# Reading an antibody interface on ribosomal protein uS8

A tryptophan ends the chain of small ribosomal subunit protein uS8 from Halothermothrix orenii, and its broad ring is the landmark of our target site. The site also includes a loop in which two leucines flank two glycines, a helix bearing a glutamate, and a strand bearing a serine.

Target sequence: MNITDPIADMLTRIRNANDTNKDVVNIPASNMKISIARILKEEGYIKDYKVIEKKPQNALRIYLKYSKNGEKVISGLKRISKPGLRVYVKKDEVPKVLGGLGIAVLSTSRGILTDKQARQEGIGGEVLCYVW

Starting antibody Fv: VH: EVQLVQSGAEVKKPGSSVKVSCKASGGTDKRYLISWVRQAPGQGLEWMGGIVPGEGTINYAQKFQGRVTITADESTSTAYMELSSLRSEDTAVYYCARLTRLAGEPVIWGQGTLVTVSS VL: NFMLTQPHSVSESPGKTVTISCTRSSGSIDDSLIYWYQQRPGSAPTTVIYRNDNRPSGVPDRFSGSIDSSSNSASLTISGLKTEDEADYYCQSMELLNTTTVFGGGTKLTVL

We compare a series of variants, each against the best design so far. All structures and outcomes come from computational prediction, not from measurement. Numbering runs sequentially along each chain. Binder residues always carry the label VH or VL, and unlabelled residues belong to the target.

## The surface around W132 and E43

Round 1 makes the replacements VH T100W + VL L96M in the starting design, and the modelled interaction gets weaker. In CDR-L3, VL M96 keeps the leucine's backbone hydrogen bond with L98 and still rests on W132. In CDR-H3, VH W100 only grazes L101, as the threonine does. These similar contacts leave the loss unexplained.

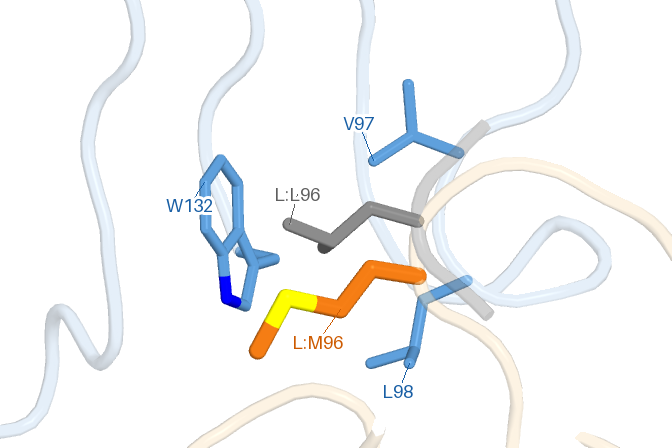
VL L96M beside V97, L98 and W132, with the old side chain gray, the new one orange and target residues blue. In every panel, a dashed line is a polar contact in that particular model; the description keeps to bonds found in a majority of the models.

Round 2, VH T57H + VH T100Y + VL L96M, gives a poorer predicted binder. VH H57 keeps the contact with K96, adds G100 and hydrogen-bonds to R119, while VH E55 loses its salt bridge to that arginine. VH Y100 hardly reaches the target, and VL M96 adds packing against L98. Both rounds so far combine that methionine with a ring at VH 100, so either could be responsible.

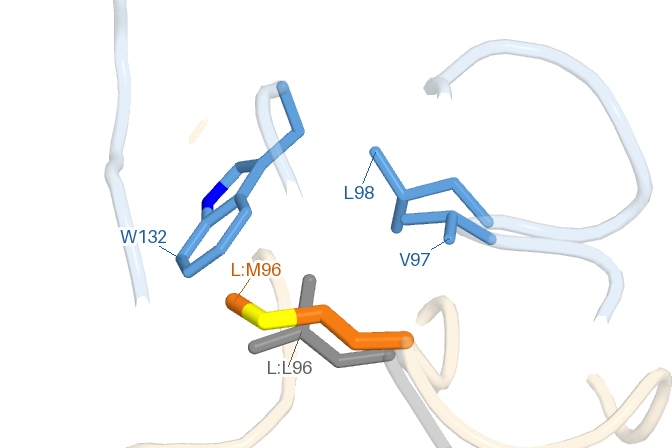
VL L96M with V97, L98 and W132.

In round 3, VH R101F + VL D31N + VL N54H comes out behind in the prediction. VH R101 forms a salt bridge with E43, hydrogen-bonds to its backbone and lies against Y45 and L101. Phenylalanine can make neither polar bond and settles among S75, L98, L101 and W132. Losing the hold on E43 may matter, though the VL replacements also loosen contacts with K78 and E71.

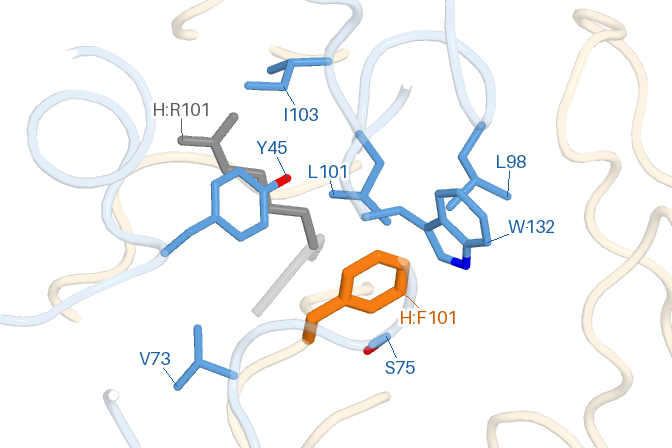
VH R101F among Y45, S75, L98, L101 and W132.

Round 4 tries VL R55N + VL L97M, and predicted binding is about the same. Methionine takes over the leucine's packing on Y130, which suggests that either nonpolar chain can cover this ring. VL 55 stays at the fringe of E71.

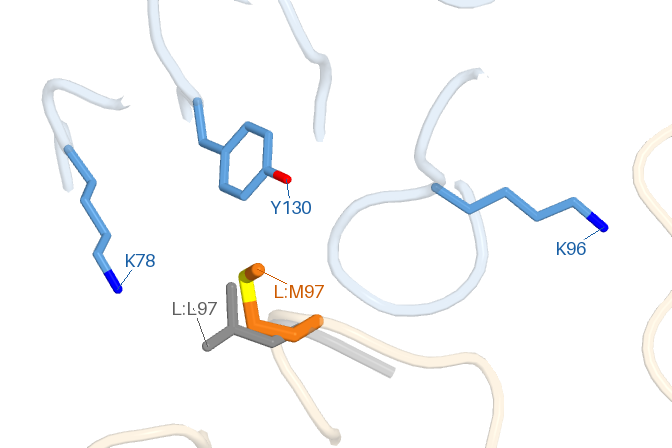
VL L97M near K78, K96 and Y130.

With VH R31K + VH R101Y, round 5 comes out level in the prediction. VH R31 pairs with E43 and D115, whereas lysine keeps only a hydrogen bond to the G100 backbone. VH Y101 also gives up E43, but hydrogen-bonds to Y45 and lies against Y45, L101 and W132. The binder shifts on the target, so a different arrangement may compensate for the missing salt bridges.

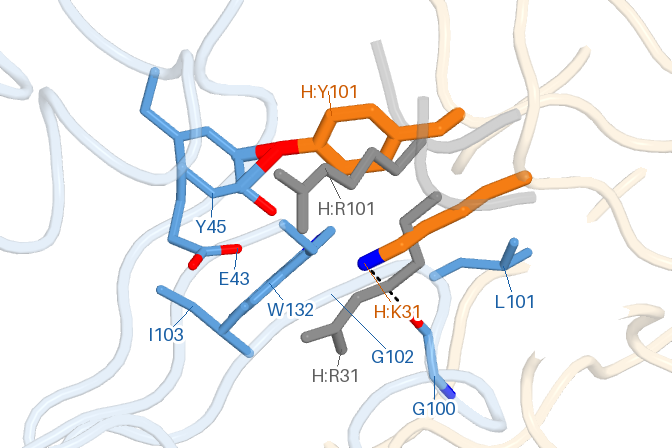
VH R101Y + VH R31K with E43, Y45, G100, L101 and W132.

Round 6, VH R31M + VH L102N + VH A103W, is predicted to bind worse. Where alanine touches E71, VH W103 covers Y45 and V73 and hydrogen-bonds to S75 and the V73 backbone. However, neither VH M31 nor VH N102 holds a lasting contact, and VH R101 loses packing on E43 and L101. Those losses plausibly outweigh what the large ring adds.

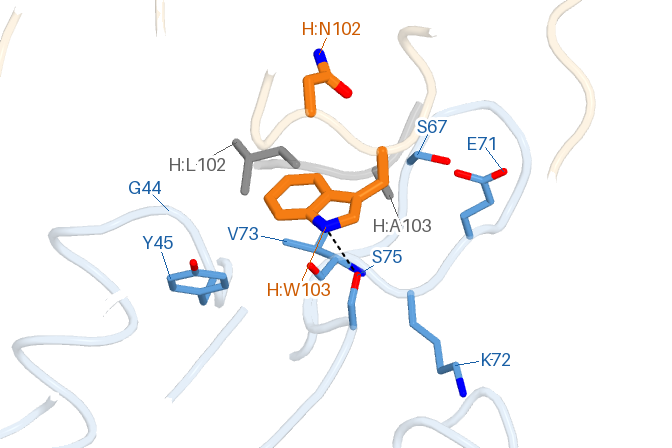
VH A103W + VH L102N near G44, Y45, E71, V73 and S75.

## The VH loops facing L101 and K116

Round 7 introduces VH Y32W + VH G54W, with little change in the modelled interaction. VH W54 leans on K116 and bonds to it through its own backbone, while VH 32 still only brushes L101. VH R31 loses its bonds to the G100 and G102 backbones, so gains and losses may cancel.

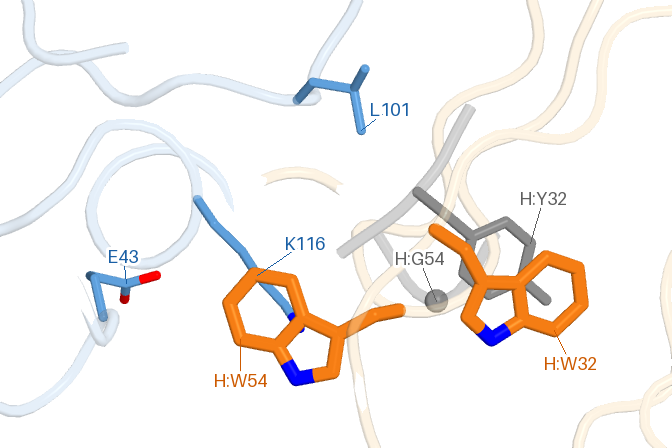
VH G54W + VH Y32W with E43, L101 and K116.

VH L33Y + VH V52Q, in round 8, is predicted to bind about as well as the start. Tyrosine covers L101 as leucine does, and the glutamine amide adds a hydrogen bond to the G100 backbone. VH R31 loses its own bond there, so the glycine mostly exchanges one partner for another.

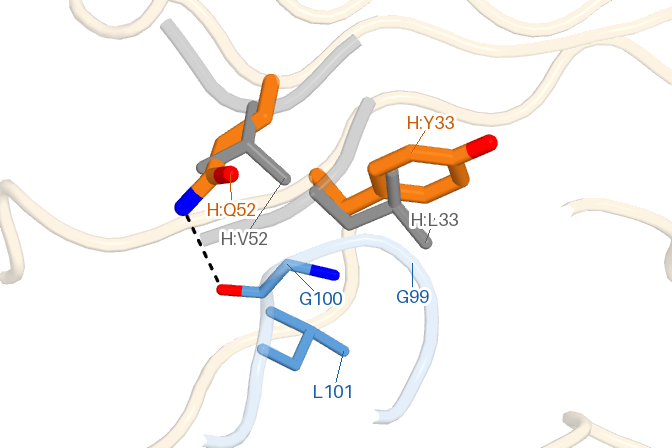
VH V52Q + VH L33Y against G99, G100 and L101.

Round 9 pairs VH E55S + VH L99Y, and the prediction hardly moves. VH E55 has mixed surroundings, forming a salt bridge with R119 while lying near the negative D115. Serine removes both the attraction and the repulsion, perhaps an even trade, and still touches K116. VH Y99 remains marginal to L101.

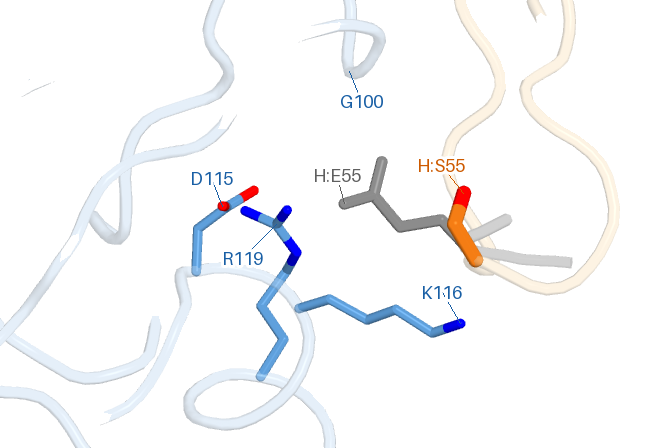
VH E55S near G100, D115, K116 and R119.

In round 10, VH T100Y + VH R101E + VL E95S makes the modelled interaction far weaker. VH E101 leaves E43 and lies against L98, L101 and W132, with a hydrogen bond to S75. The other two positions have little contact before or after. A likely cost is exchanging a salt bridge for a carboxylate in nonpolar surroundings, though the charge reversal is not tested alone.

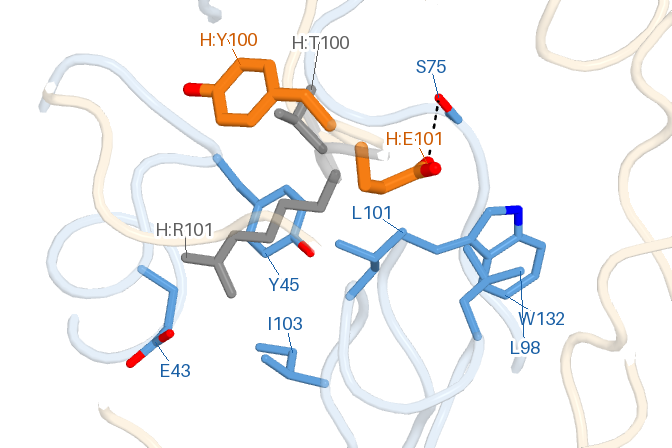
VH R101E + VH T100Y with E43, S75, L98, L101 and W132.

## The L98 loop and the surface beside V73

Round 11, VL M94L + VL L96I, leaves predicted binding essentially unchanged. VL L94 meets L98 as methionine does. VL I96 preserves the backbone bond with L98 and the contact with W132, and adds packing on L98. This patch appears to accept some reshaping of its nonpolar partners.

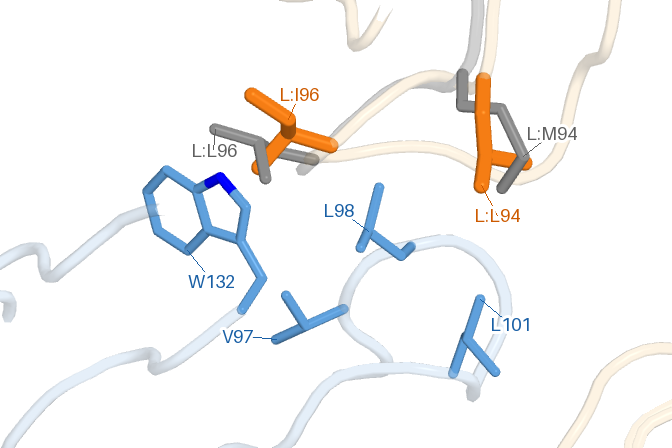
VL L96I + VL M94L beside V97, L98, L101 and W132.

Round 12 tests VH Y32F + VL T99W and roughly ties in the prediction. VL T99 only skims K96, whereas tryptophan lies across L98 and G99. VH F32 stays peripheral, and VH R31 loses contacts from G100 to G102, possibly offsetting the new packing. The start remains the best design so far.

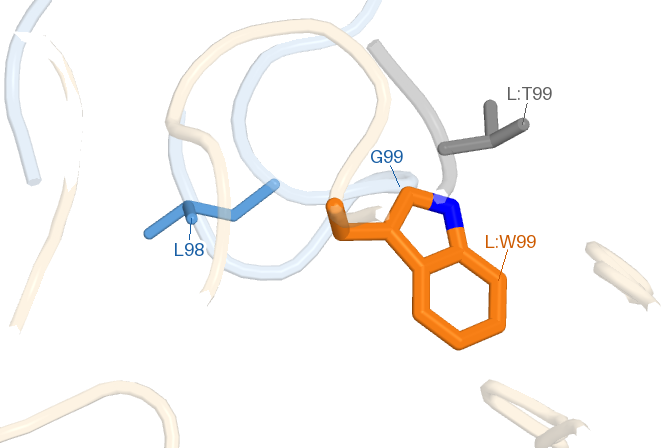
VL T99W at L98 and G99, with the old binder laid onto the new pose.

In round 13, VH G104S + VL M94L comes out slightly ahead in the prediction. VH 104 trades a backbone hydrogen bond to E71 for contact with S67, and VL 94 stays on L98. Elsewhere, VH E55 gains contacts with K96 and G100. The small gain cannot be assigned to either replacement, and both are carried forward.

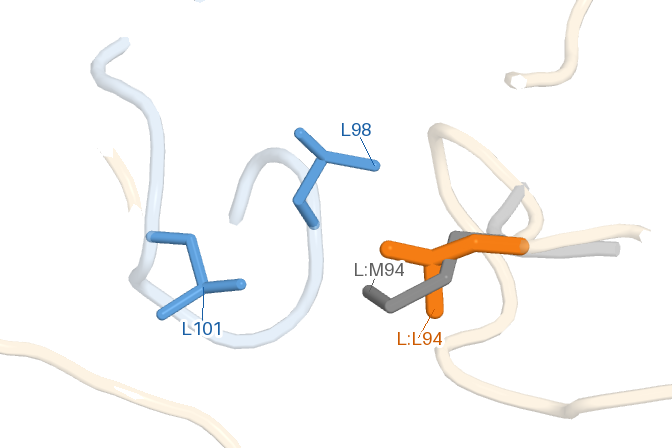
VL M94L next to L98 and L101.

Round 14 adds VH L102Y + VL L96I, and the modelled interaction gets stronger. In the design from round 13, VH L102 rests on Y45 alone. Tyrosine spreads over E43, G44, Y45 and V73 and hydrogen-bonds to the E43 backbone. VL I96 keeps W132 and the backbone bond with L98, but loses packing on V97 and L98. The tyrosine, a flat ring with a polar tip, is the likelier contributor, though it is not isolated. Both replacements join the best design so far.

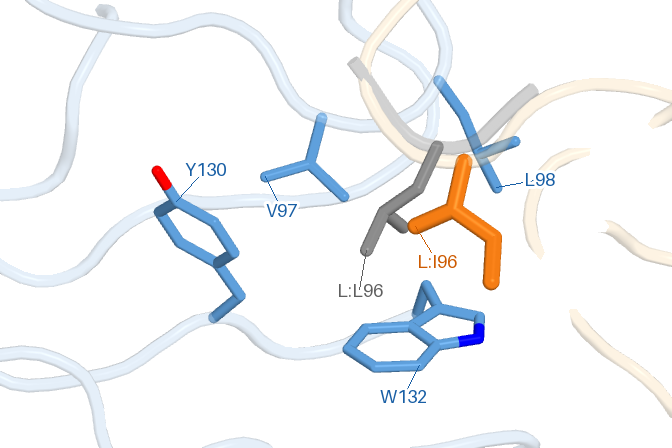
VL L96I with V97, L98, Y130 and W132.

Round 15, VH E55S + VH L99Y + VL N98S, yields a better predicted binder. VH 55 gives up a salt bridge with K116, keeps its backbone bond to K96 and gains a hydrogen bond to the G99 backbone. VH Y99 scarcely meets L101 and VL S98 has no stable contact, but the neighbouring VL T99 now lies on L98 and G99 and bonds to the G99 backbone.

Glycine leaves its backbone accessible, which may suit such short polar partners. The two VH replacements make no clear difference in round 9, so the gain may depend on VL N98S or on the changed background. All three are carried forward.

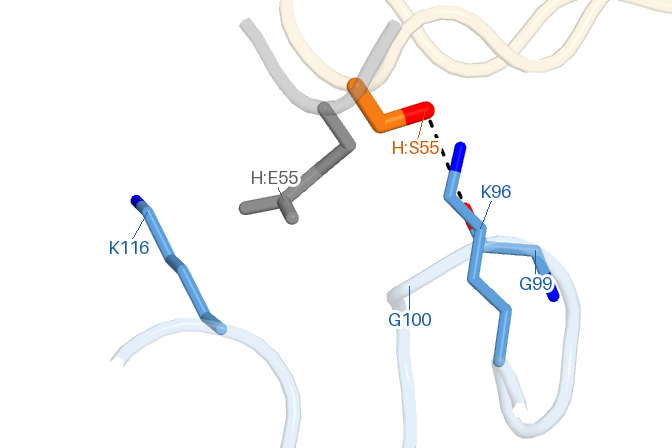
VH E55S near K96, G99, G100 and K116.

## CDR-H3 and its neighbours

With VH T100G + VL S32T, round 16 is predicted to bind worse than the design from round 15. VH 100 only grazes L101 in either form, and VL 32 has no regular partner, so direct contacts offer no explanation. Glycine might loosen CDR-H3. Elsewhere, the salt bridge from VH R31 to E43 disappears.

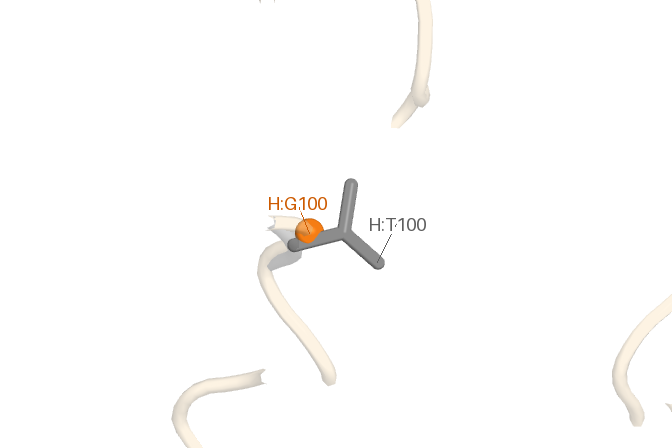
VH T100G, with no target residue close enough to be drawn.

Round 17 makes VH Y102F + VL D53S and falls behind in the prediction. Phenylalanine still covers G44, Y45 and V73, but loses both the hydrogen bond and the packing at E43. VL 53 makes no lasting contact either way. This points to the tyrosine hydroxyl as useful, in agreement with round 14, although an indirect effect from VL remains possible.

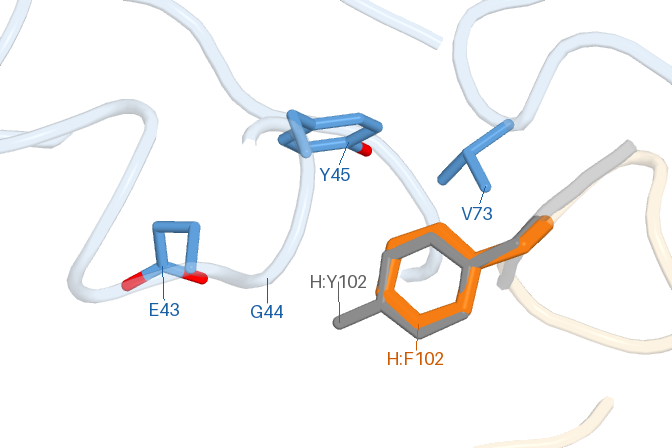
VH Y102F against E43, G44, Y45 and V73.

Round 18, VH Y32L + VH A103Q, gives a far poorer predicted binder. In the best design so far, VH A103 pairs its backbone with that of V73 and fits against V73 and S75. Glutamine keeps the backbone bond and hydrogen-bonds to S75, but loses the packing on V73. VH 32 remains marginal to L101, while the links from VH R31 to E43 and from VH S55 to K96 break. Either replacement may disturb how the loops sit, but the local contacts do not explain so large a drop.

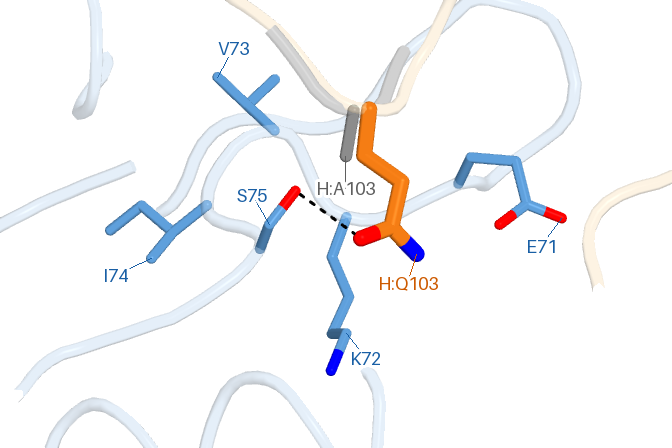
VH A103Q alongside E71, K72, V73, I74 and S75.

## CDR-L3 against Y130 and W132

In round 19, VL S57N + VL I96V + VL L97I is predicted to bind far worse. VL N57 gains a hydrogen bond to N69, and VL V96 still engages L98 and W132. VL I97, however, hardly reaches Y130, on which leucine rests. Since methionine keeps that contact in round 4, branching close to the backbone may be a poor fit here. Bonds from VH to E43 and G99 are also lost, and no single replacement can be blamed.

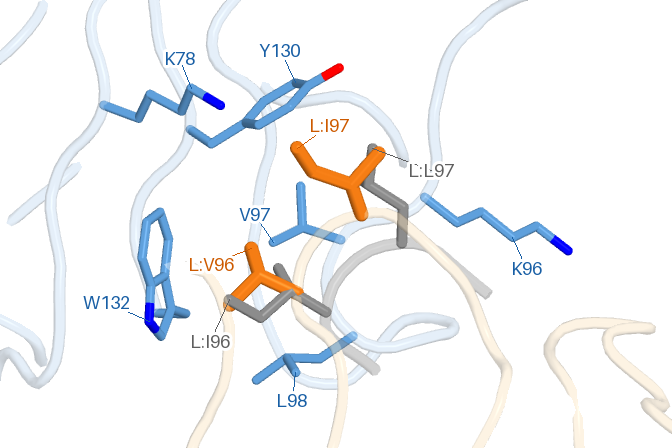
VL I96V + VL L97I with K78, L98, Y130 and W132.

## The whole interface

The best design overall is the one from round 15, a far better predicted binder than the start, with a confidently modelled interface. It carries VH E55S + VH L99Y + VH L102Y + VH G104S + VL M94L + VL L96I + VL N98S.

Its sequence: VH: EVQLVQSGAEVKKPGSSVKVSCKASGGTDKRYLISWVRQAPGQGLEWMGGIVPGSGTINYAQKFQGRVTITADESTSTAYMELSSLRSEDTAVYYCARYTRYASEPVIWGQGTLVTVSS VL: NFMLTQPHSVSESPGKTVTISCTRSSGSIDDSLIYWYQQRPGSAPTTVIYRNDNRPSGVPDRFSGSIDSSSNSASLTISGLKTEDEADYYCQSLEILSTTTVFGGGTKLTVL

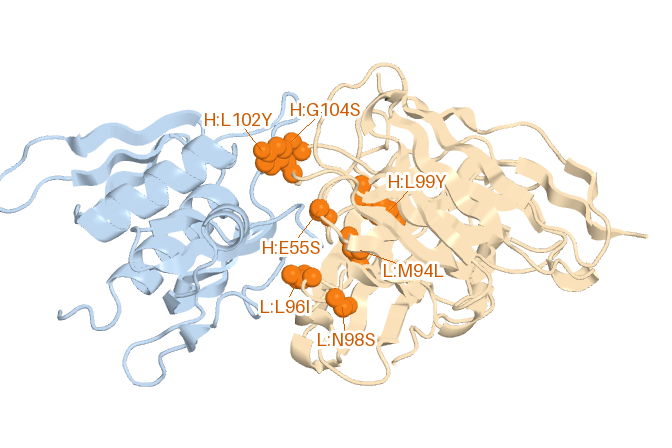
The whole complex, with the target pale blue, the binder pale orange and side chains that differ from the start as orange spheres.

Around E43, the predictions favor positive charge and hydrogen-bond donors: arginines at VH 31 and VH 101, and a tyrosine at VH 102 that also covers G44, Y45 and V73. Small residues follow, with VH A103 pairing with the V73 backbone and VH S104 meeting S67.

Over L98, W132 and Y130, they favor medium-sized nonpolar side chains, namely VL L33, VL L94, VL I96 and VL L97, with a backbone bond from VL 96 to L98. At K96 and G99, they favor the short hydrogen-bonding residues VH S55, VH T57 and VL T99.

Because the replacements come in groups, the cautions are inferences. The predictions disfavor designs with a negative charge at VH 101, no hydroxyl on the ring at VH 102, bulk at VH 103, glycine or an aromatic ring at VH 100, or a side chain at VL 97 that pulls away from Y130. Extra contact from a large residue brings no predicted benefit here when existing polar bonds are lost along with it.